# Mutating a nanobody against a pyridoxamine 5'-phosphate oxidase domain protein

The target was a pyridoxamine 5'-phosphate oxidase putative domain-containing protein from Actinomycetota, possibly a single domain of it.

Target sequence: MSVKVTSGDLKKRLDEYGNSAFVVTVDAGFKIKVVNSSIFLEGAFLICTPGQGTLSNLKHNRSVTLIFQPHTEGGFSMIIDGDGEVLDPEEGTIKISFINGVLHRPA

Starting nanobody sequence: QVQLQESGGGLVQAGGSLRLSCAASGNTFFGLPVGWYRQAPGKEREFVAGIFFRITNYADSVKGRFTISRDNAKNTVYLQMNSLKPEDTAVYYCAAQDLVTQRYYWGQGTQVTVSS

This is the structural model for those sequences.
């Protein structure tokens, strides 16, 4: 079951889910990297510092997925897809432009 | 356990196209990394293309010619292969990854033969 999340919903949804998410990227060989990171909303952008491995992956493939865990067991995960760009290479900070979002619970 | 079934392989002339399908039963592809891999005779299995949520990735040898996609309603992942070359000849395998166990669940493979 899925419910759409728009960019206009981000502030409200981050307040609801909290600011901790899994940051998902891939390397050239489709090896999945998952890093738990704090997510901050700055204007229309999501900012986080997931570290150098994630930044390296973004040089090859800019696609990023964020997964916010549900509040309760069996609840909806919030899944946000975006394009990432390196904001601060020394600190390992990225800026994520929102593309798509859903609340999803497996059947 | 997820069970995977590939289809769509066959013989095609160079420059032609094929679409491979990987249908899942027992579980949904949504939320699972799914990839296509291929193995030519005498060679090791190599990554071709993968999809996870909106993230897609391709081996350099197929970029611009192959497209991976997912149809959640049909619980199926596709590999559209255009501008096929004889070096694309291989058995193509679909695999899904369980991120918790890091195990791969493989299909049985489908043969693609590209004649010159």
């Amino acid at each position: 079951m899925s419910v759409k999340v728009t960019s206009g919903d981000l502030k409200k949804r981050l307040d609801e889910y909290g600011n901790s998410a899994f940051v998902v990227t891939v390397d050239a060989g489709f090896k999945i990297k998952v890093v738990n990171s704090s997510i901050f909303l700055e204007g229309a952008f999501l900012i986080c510092t997931p570290g150098q491995g994630t930044l390296s992956n973004l040089k090859h493939n800019r696609s990023v997925t964020l997964i916010f865990q549900p509040h309760t067991e069996g609840g909806f995960s919030m899944i946000i897809d975006g394009d990432g760009e390196v904001l601060d290479p020394e600190e390992g900070t990225i800026k994520i432009s929102f593309i798509n979002g859903v609340l999803h619970r497996p059947a | 356990q997820v069970q995977l079934q590939e289809s769509g392989g066959g013989l095609v002339q160079a420059g032609g196209s094929l679409r491979l399908s990987c249908a899942a039963s027992g579980n949904t592809f949504f939320g699972l990394p799914v990839g296509w891999y291929r193995q030519a005779p005498g060679k090791e299995r190599e990554f071709v293309a993968g999809i996870f949520f909106r993230i897609t990735n391709y081996a350099d040898s197929v970029k611009g010619r192959f497209t991976i996609s997912r149809d959640n309603a049909k619980n199926t992942v596709y590999l559209q292969m255009n501008s096929l070359k004889p070096e694309d000849t291989a058995v193509y395998y679909c695999a899904a990854q369980d991120l918790v166990t890091q195990r791969y669940y493989w299909g049985q493979g489908t043969q693609v033969t590209v004649s010159s």

The site lay mostly on the target's β-strands, where V24, V26, F30, I32, I67 and I79 offered hydrophobic surface beside a polar edge around D27 and N61. The starting binder met it mainly through CDR1 and CDR2. Residues are numbered sequentially along each chain, not by an antibody scheme, and all mutations were in the binder. Every structure and outcome here was computed, and none was measured.

## CDR3 and the CDR2 stretch

The first candidate carried V100L, at a CDR3 valine with no steady target contact. It was a poorer predicted binder, so the starting design stayed. Leucine found no lasting partner either, and binder N57 lost its hydrogen bond to target N61. The contacts did not explain that indirect effect.

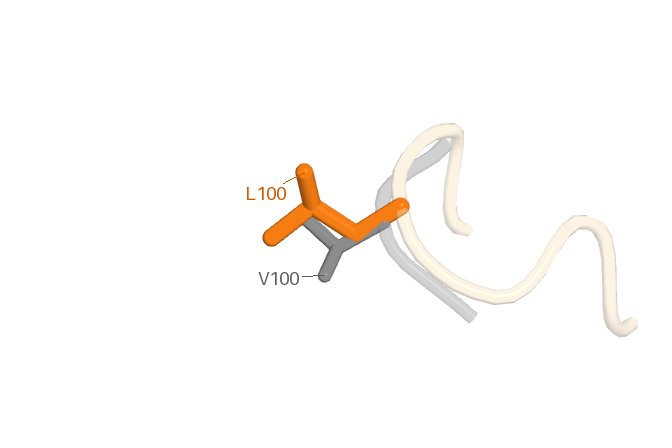
V100L, with no target residue near enough to draw; close-ups show the old side chain gray, the new one orange and target residues blue. Here and below, any dashes link polar atoms that lie close in one sampled model; a bond that most other predictions lack is treated as absent in the text.

I51G removed a CDR2 side chain that only grazed target F30. Predicted affinity increased, making this the best design so far. Glycine remained marginal to the interface, but its neighbors shifted: binder F52 traded target I32 for T65, and binder I55 reached target V64, while binder F53 and N57 left target I67 and V26, respectively. Removing the bulky, branched isoleucine may have let CDR2 settle differently.

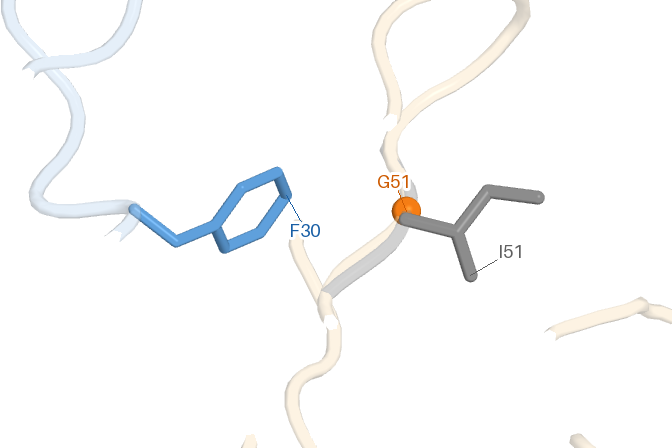
I51G beside target F30.

On that background, N57Q lengthened an amide that hydrogen-bonded to the backbone of target D27 and A28. The mutation was predicted to strengthen binding and was kept. Glutamine preserved those bonds, rested against target A28 and hydrogen-bonded to target N61. Its extra methylene probably helped it span this polar edge.

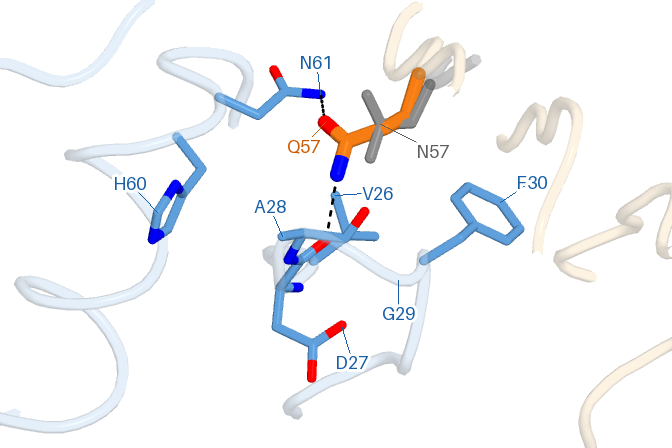
N57Q among target D27, A28, N61 and their neighbors.

## CDR1 and CDR2 over the strands

G31F placed a ring in CDR1, where glycine had made no consistent contact. This was expected to help, and it joined G51 and Q57 in the best design so far. The phenylalanine lay against target I67, I79 and H104, likely burying hydrophobic surface that glycine could not reach.

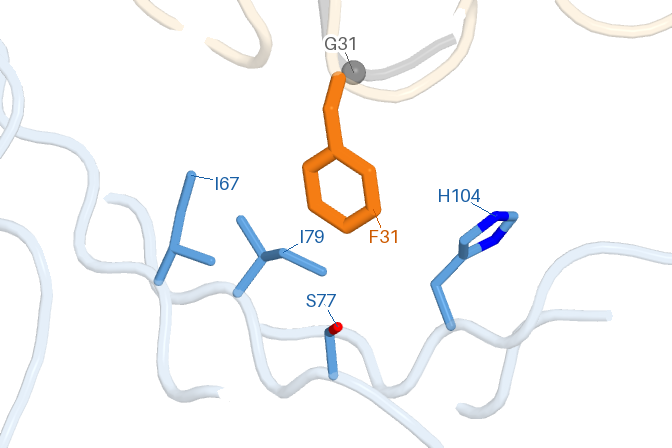
G31F with target I67, S77, I79 and H104.

F53Y added a hydroxyl to a CDR2 ring that sat on target T65 and I79. Predicted affinity decreased sharply, and phenylalanine stayed. Tyrosine kept target I79 but exchanged T65 for D81. Binder F52 moved from target I67 to I32, while binder R54 and I55 lost target I99 and V24, respectively. Accommodating the polar hydroxyl may have displaced the loop.

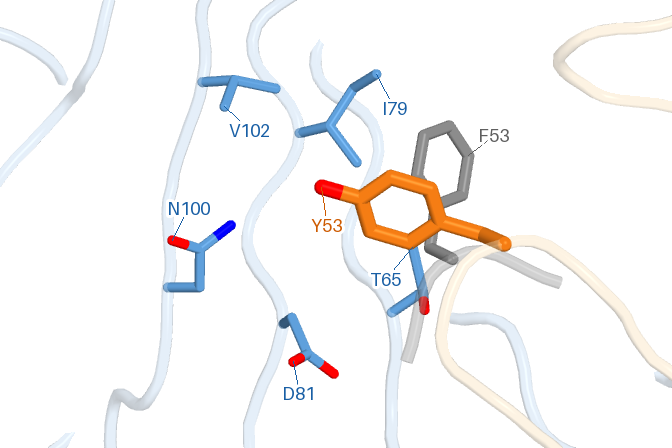
F53Y with target T65, I79, D81, N100 and V102.

G51N put a side chain back on the glycine at the fringe of target F30. Predicted binding was essentially unchanged, and G51 was retained. Asparagine was equally peripheral, suggesting that the earlier gain came from losing isoleucine more than from anything unique to glycine.

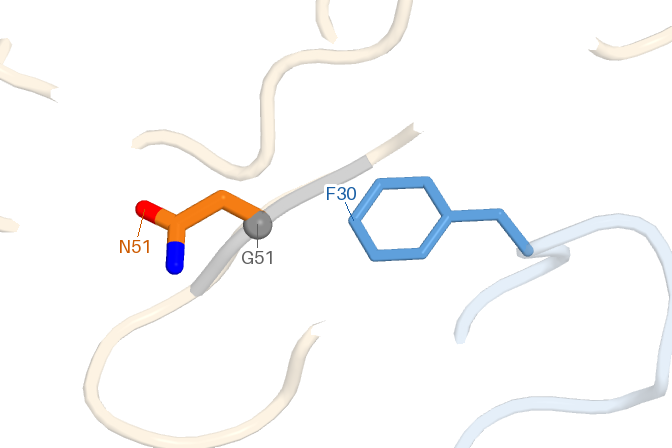
G51N beside target F30.

## The loops around target F30 and I32

Q97I replaced a CDR3 glutamine that hydrogen-bonded to the backbone of target F30 and I32 and leaned on I32. The candidate was a comparable predicted binder and was not adopted. Isoleucine contacted both residues without those bonds, and binder Q57 lost its bonds to target A28 and N61. Nonpolar contact may have offset the polar losses.

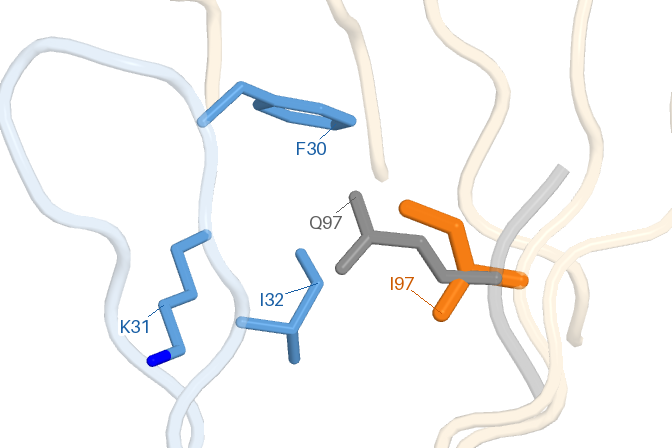
Q97I with target F30, K31 and I32.

F52G deleted the CDR2 ring that covered target V24, T65 and I67. It was predicted to destabilize the complex greatly and was dropped. Glycine merely brushed target F30, and binder F31 lost target I67. Binder F30 and F53 picked up target I79 and I67, respectively, but apparently could not replace the surface the ring had buried.

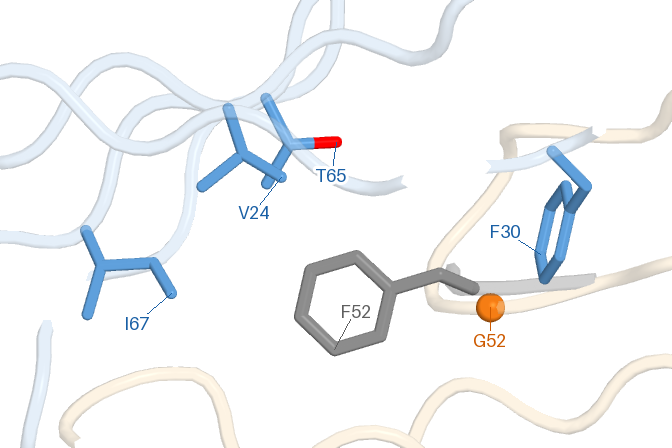
F52G with target V24, F30, T65 and I67.

In CDR3, Q102M changed a glutamine that skimmed target I32 and V34. Predicted affinity held level, so glutamine remained. Methionine did settle onto target I32, but this contact was perhaps too peripheral to matter.

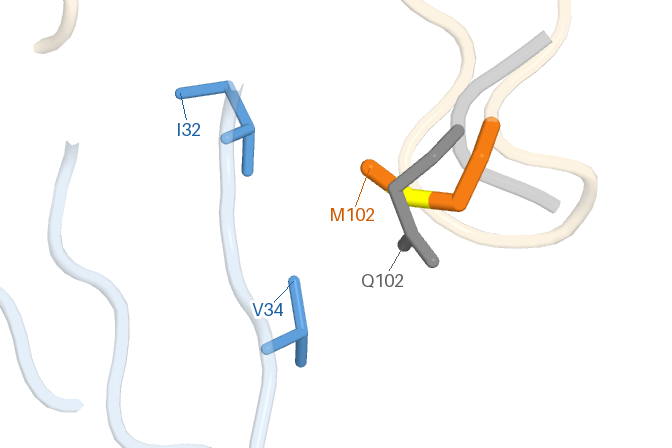
Q102M with target I32 and V34.

D98N neutralized a CDR3 aspartate that had no regular partner on the target. It was expected neither to help nor to hurt and was set aside. Asparagine also stayed unengaged, so the charge here probably mattered little.

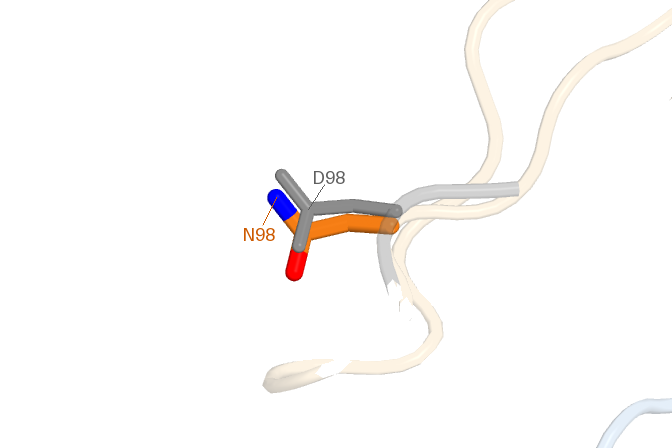
D98N, with no target residue close enough to show.

G50F introduced a ring at a CDR2 glycine in faint contact with target F30. The result was a much poorer predicted binder, and glycine stayed. The ring reached target V26 and I32, binder F30 gained target I79, and binder Y104 bonded to the backbone of target F30. However, binder P33, F47 and F52 lost target F30, G29 and T65, respectively. The added bulk probably took up room that target F30 needed.

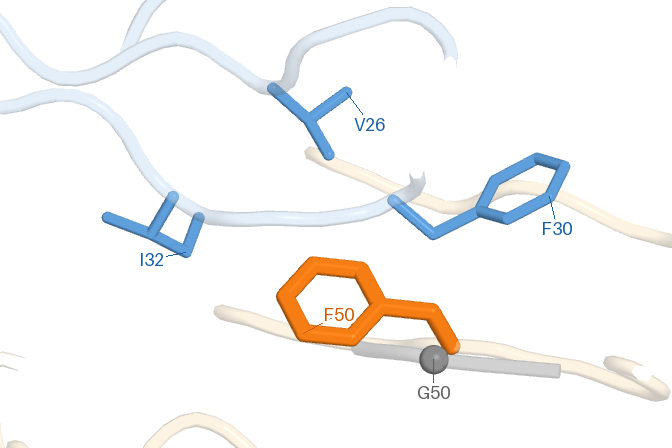
G50F with target V26, F30 and I32.

## The rim of the interface

R54G removed a CDR2 arginine that lay against target D81 and I99. Predicted binding hardly moved, and arginine was retained. The glycine backbone hydrogen-bonded to target S63 and D81, while binder F52 lost target T65. The new bonds may have compensated for the missing side chain.

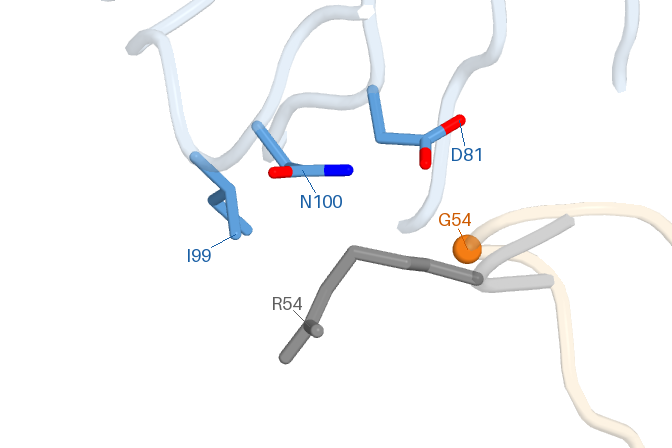
R54G with target D81, I99 and N100.

Y104P exchanged a CDR3 tyrosine that lightly touched target F30 and K31. With predicted affinity about the same, the mutation was not carried forward. Proline made no sustained contact, suggesting that the tyrosine had contributed little.

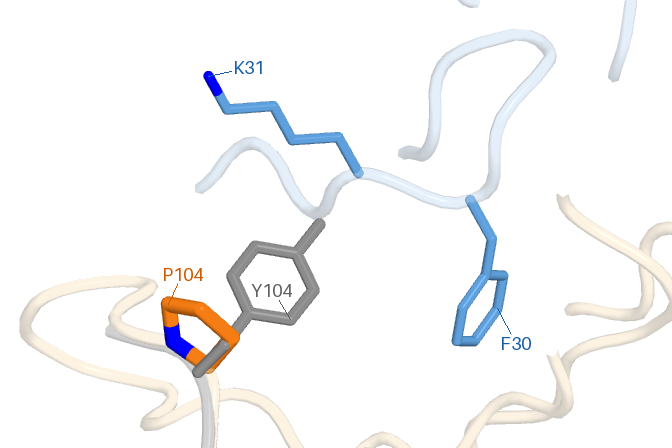
Y104P with target F30 and K31.

T56K altered a CDR2 residue whose backbone hydrogen-bonded to target N61. The complex was predicted to be similarly stable, and threonine stayed. Lysine kept the bond, presumably because a main-chain interaction asks little of the side chain.

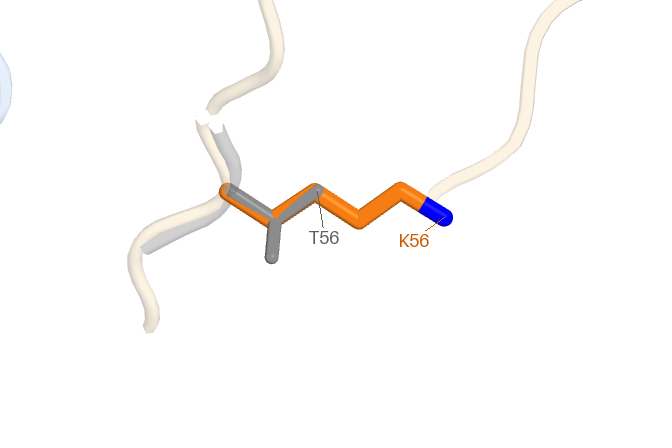
T56K, with no target residue within drawing distance.

## The binder surface facing target F30

G50W put tryptophan in place of the glycine bordering target F30. It was predicted to weaken binding severely and was discarded. Tryptophan met target I32, and binder F30, I55 and Q57 gained target I79, T25 and F30, respectively. Yet binder P33, F47 and F52 lost the same contacts as with G50F, again pointing to crowding.

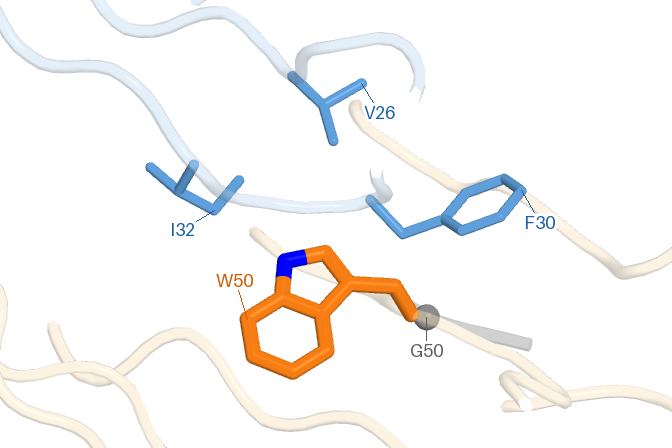
G50W with target V26, F30 and I32.

V34M lengthened a CDR1 valine that scarcely reached target F30. The candidate was an equivalent predicted binder, leaving the best design so far unchanged. Methionine engaged the target no further, so its extra length likely went unused.

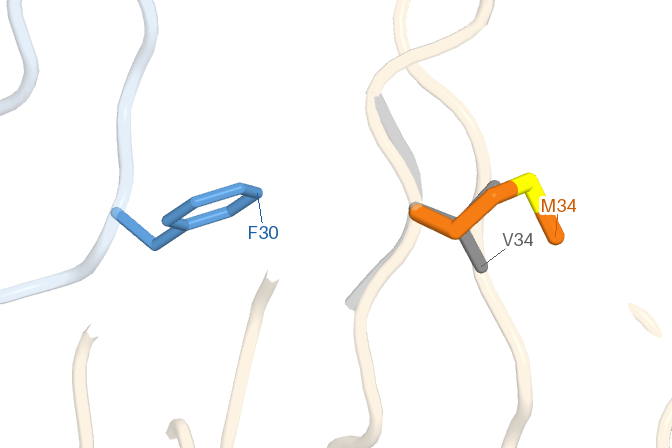
V34M beside target F30.

Next door, G35D added a carboxylate to another glycine in slight contact with target F30. Predicted affinity decreased steeply, and the mutation was rejected. Aspartate and binder Q57 both pressed on target F30, while binder F30 and F52 gained target I79 and I32, respectively. The losses at binder P33, F47 and F52 matched those seen with the position 50 mutations. Crowding was a plausible cause, perhaps worsened by burying a charge against a ring.

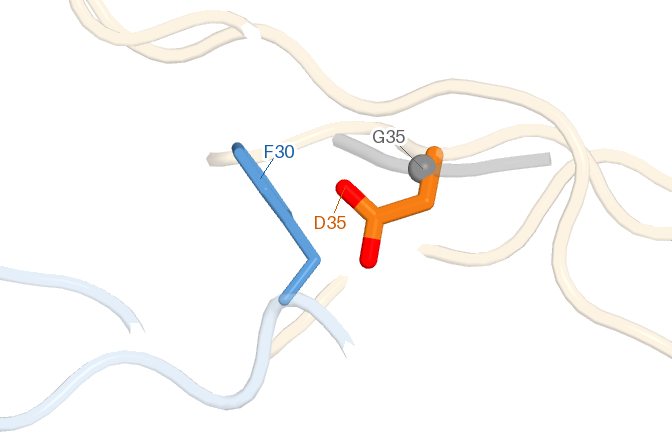
G35D beside target F30.

Y104I placed a branched aliphatic side chain where tyrosine had grazed target F30 and K31. No real change in binding was predicted, and tyrosine remained. Like proline, isoleucine had no persistent contact, consistent with a position of little importance to the interface.

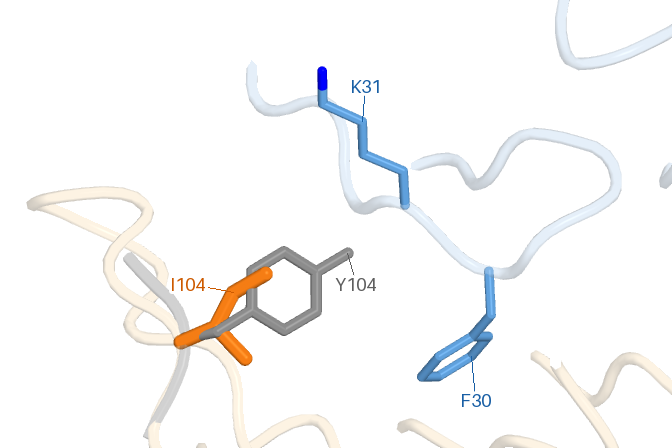
Y104I with target F30 and K31.

## The whole interface

The overall best design combined I51G, N57Q and G31F. It was a far better predicted binder than the start, with a confidently modelled interface.

Final sequence: QVQLQESGGGLVQAGGSLRLSCAASGNTFFFLPVGWYRQAPGKEREFVAGGFFRITQYADSVKGRFTISRDNAKNTVYLQMNSLKPEDTAVYYCAAQDLVTQRYYWGQGTQVTVSS

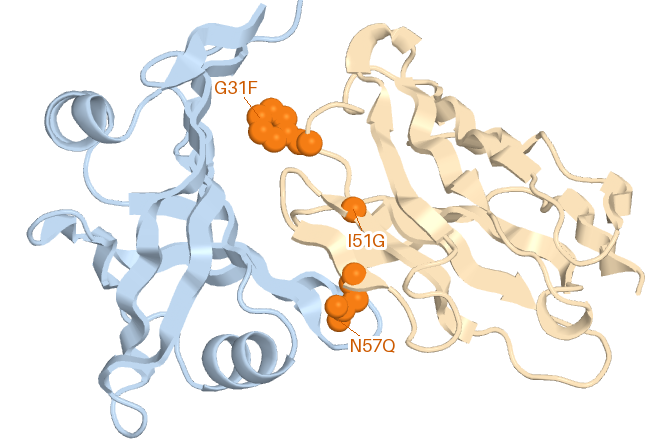
The final complex, with the target pale blue, the binder pale orange and the side chains that differ from the start as orange spheres.

Against this target, the predictions favor a hydrophobic cluster of binder F31, F52 and F53 over target V24, T65, I67, I79 and H104. Binder P33, F47 and I55 extend the nonpolar contact, though they were never varied. At the polar edge, they favor glutamine over asparagine at binder 57, bridging target D27, A28 and N61. Binder 51 does better as glycine or asparagine than as isoleucine, and binder 97 accepts either glutamine's hydrogen bonds or isoleucine's nonpolar contact. The substitutions tried at binder 34, 54, 56, 98, 102 and 104 made little predicted difference.

The predictions disfavor removing the ring at binder 52, adding a hydroxyl at 53 and, for unclear reasons, leucine at 100. They also favor leaving room for target F30 by keeping glycine at binder 35 and 50, where the larger side chains tried made new contacts at the expense of established ones.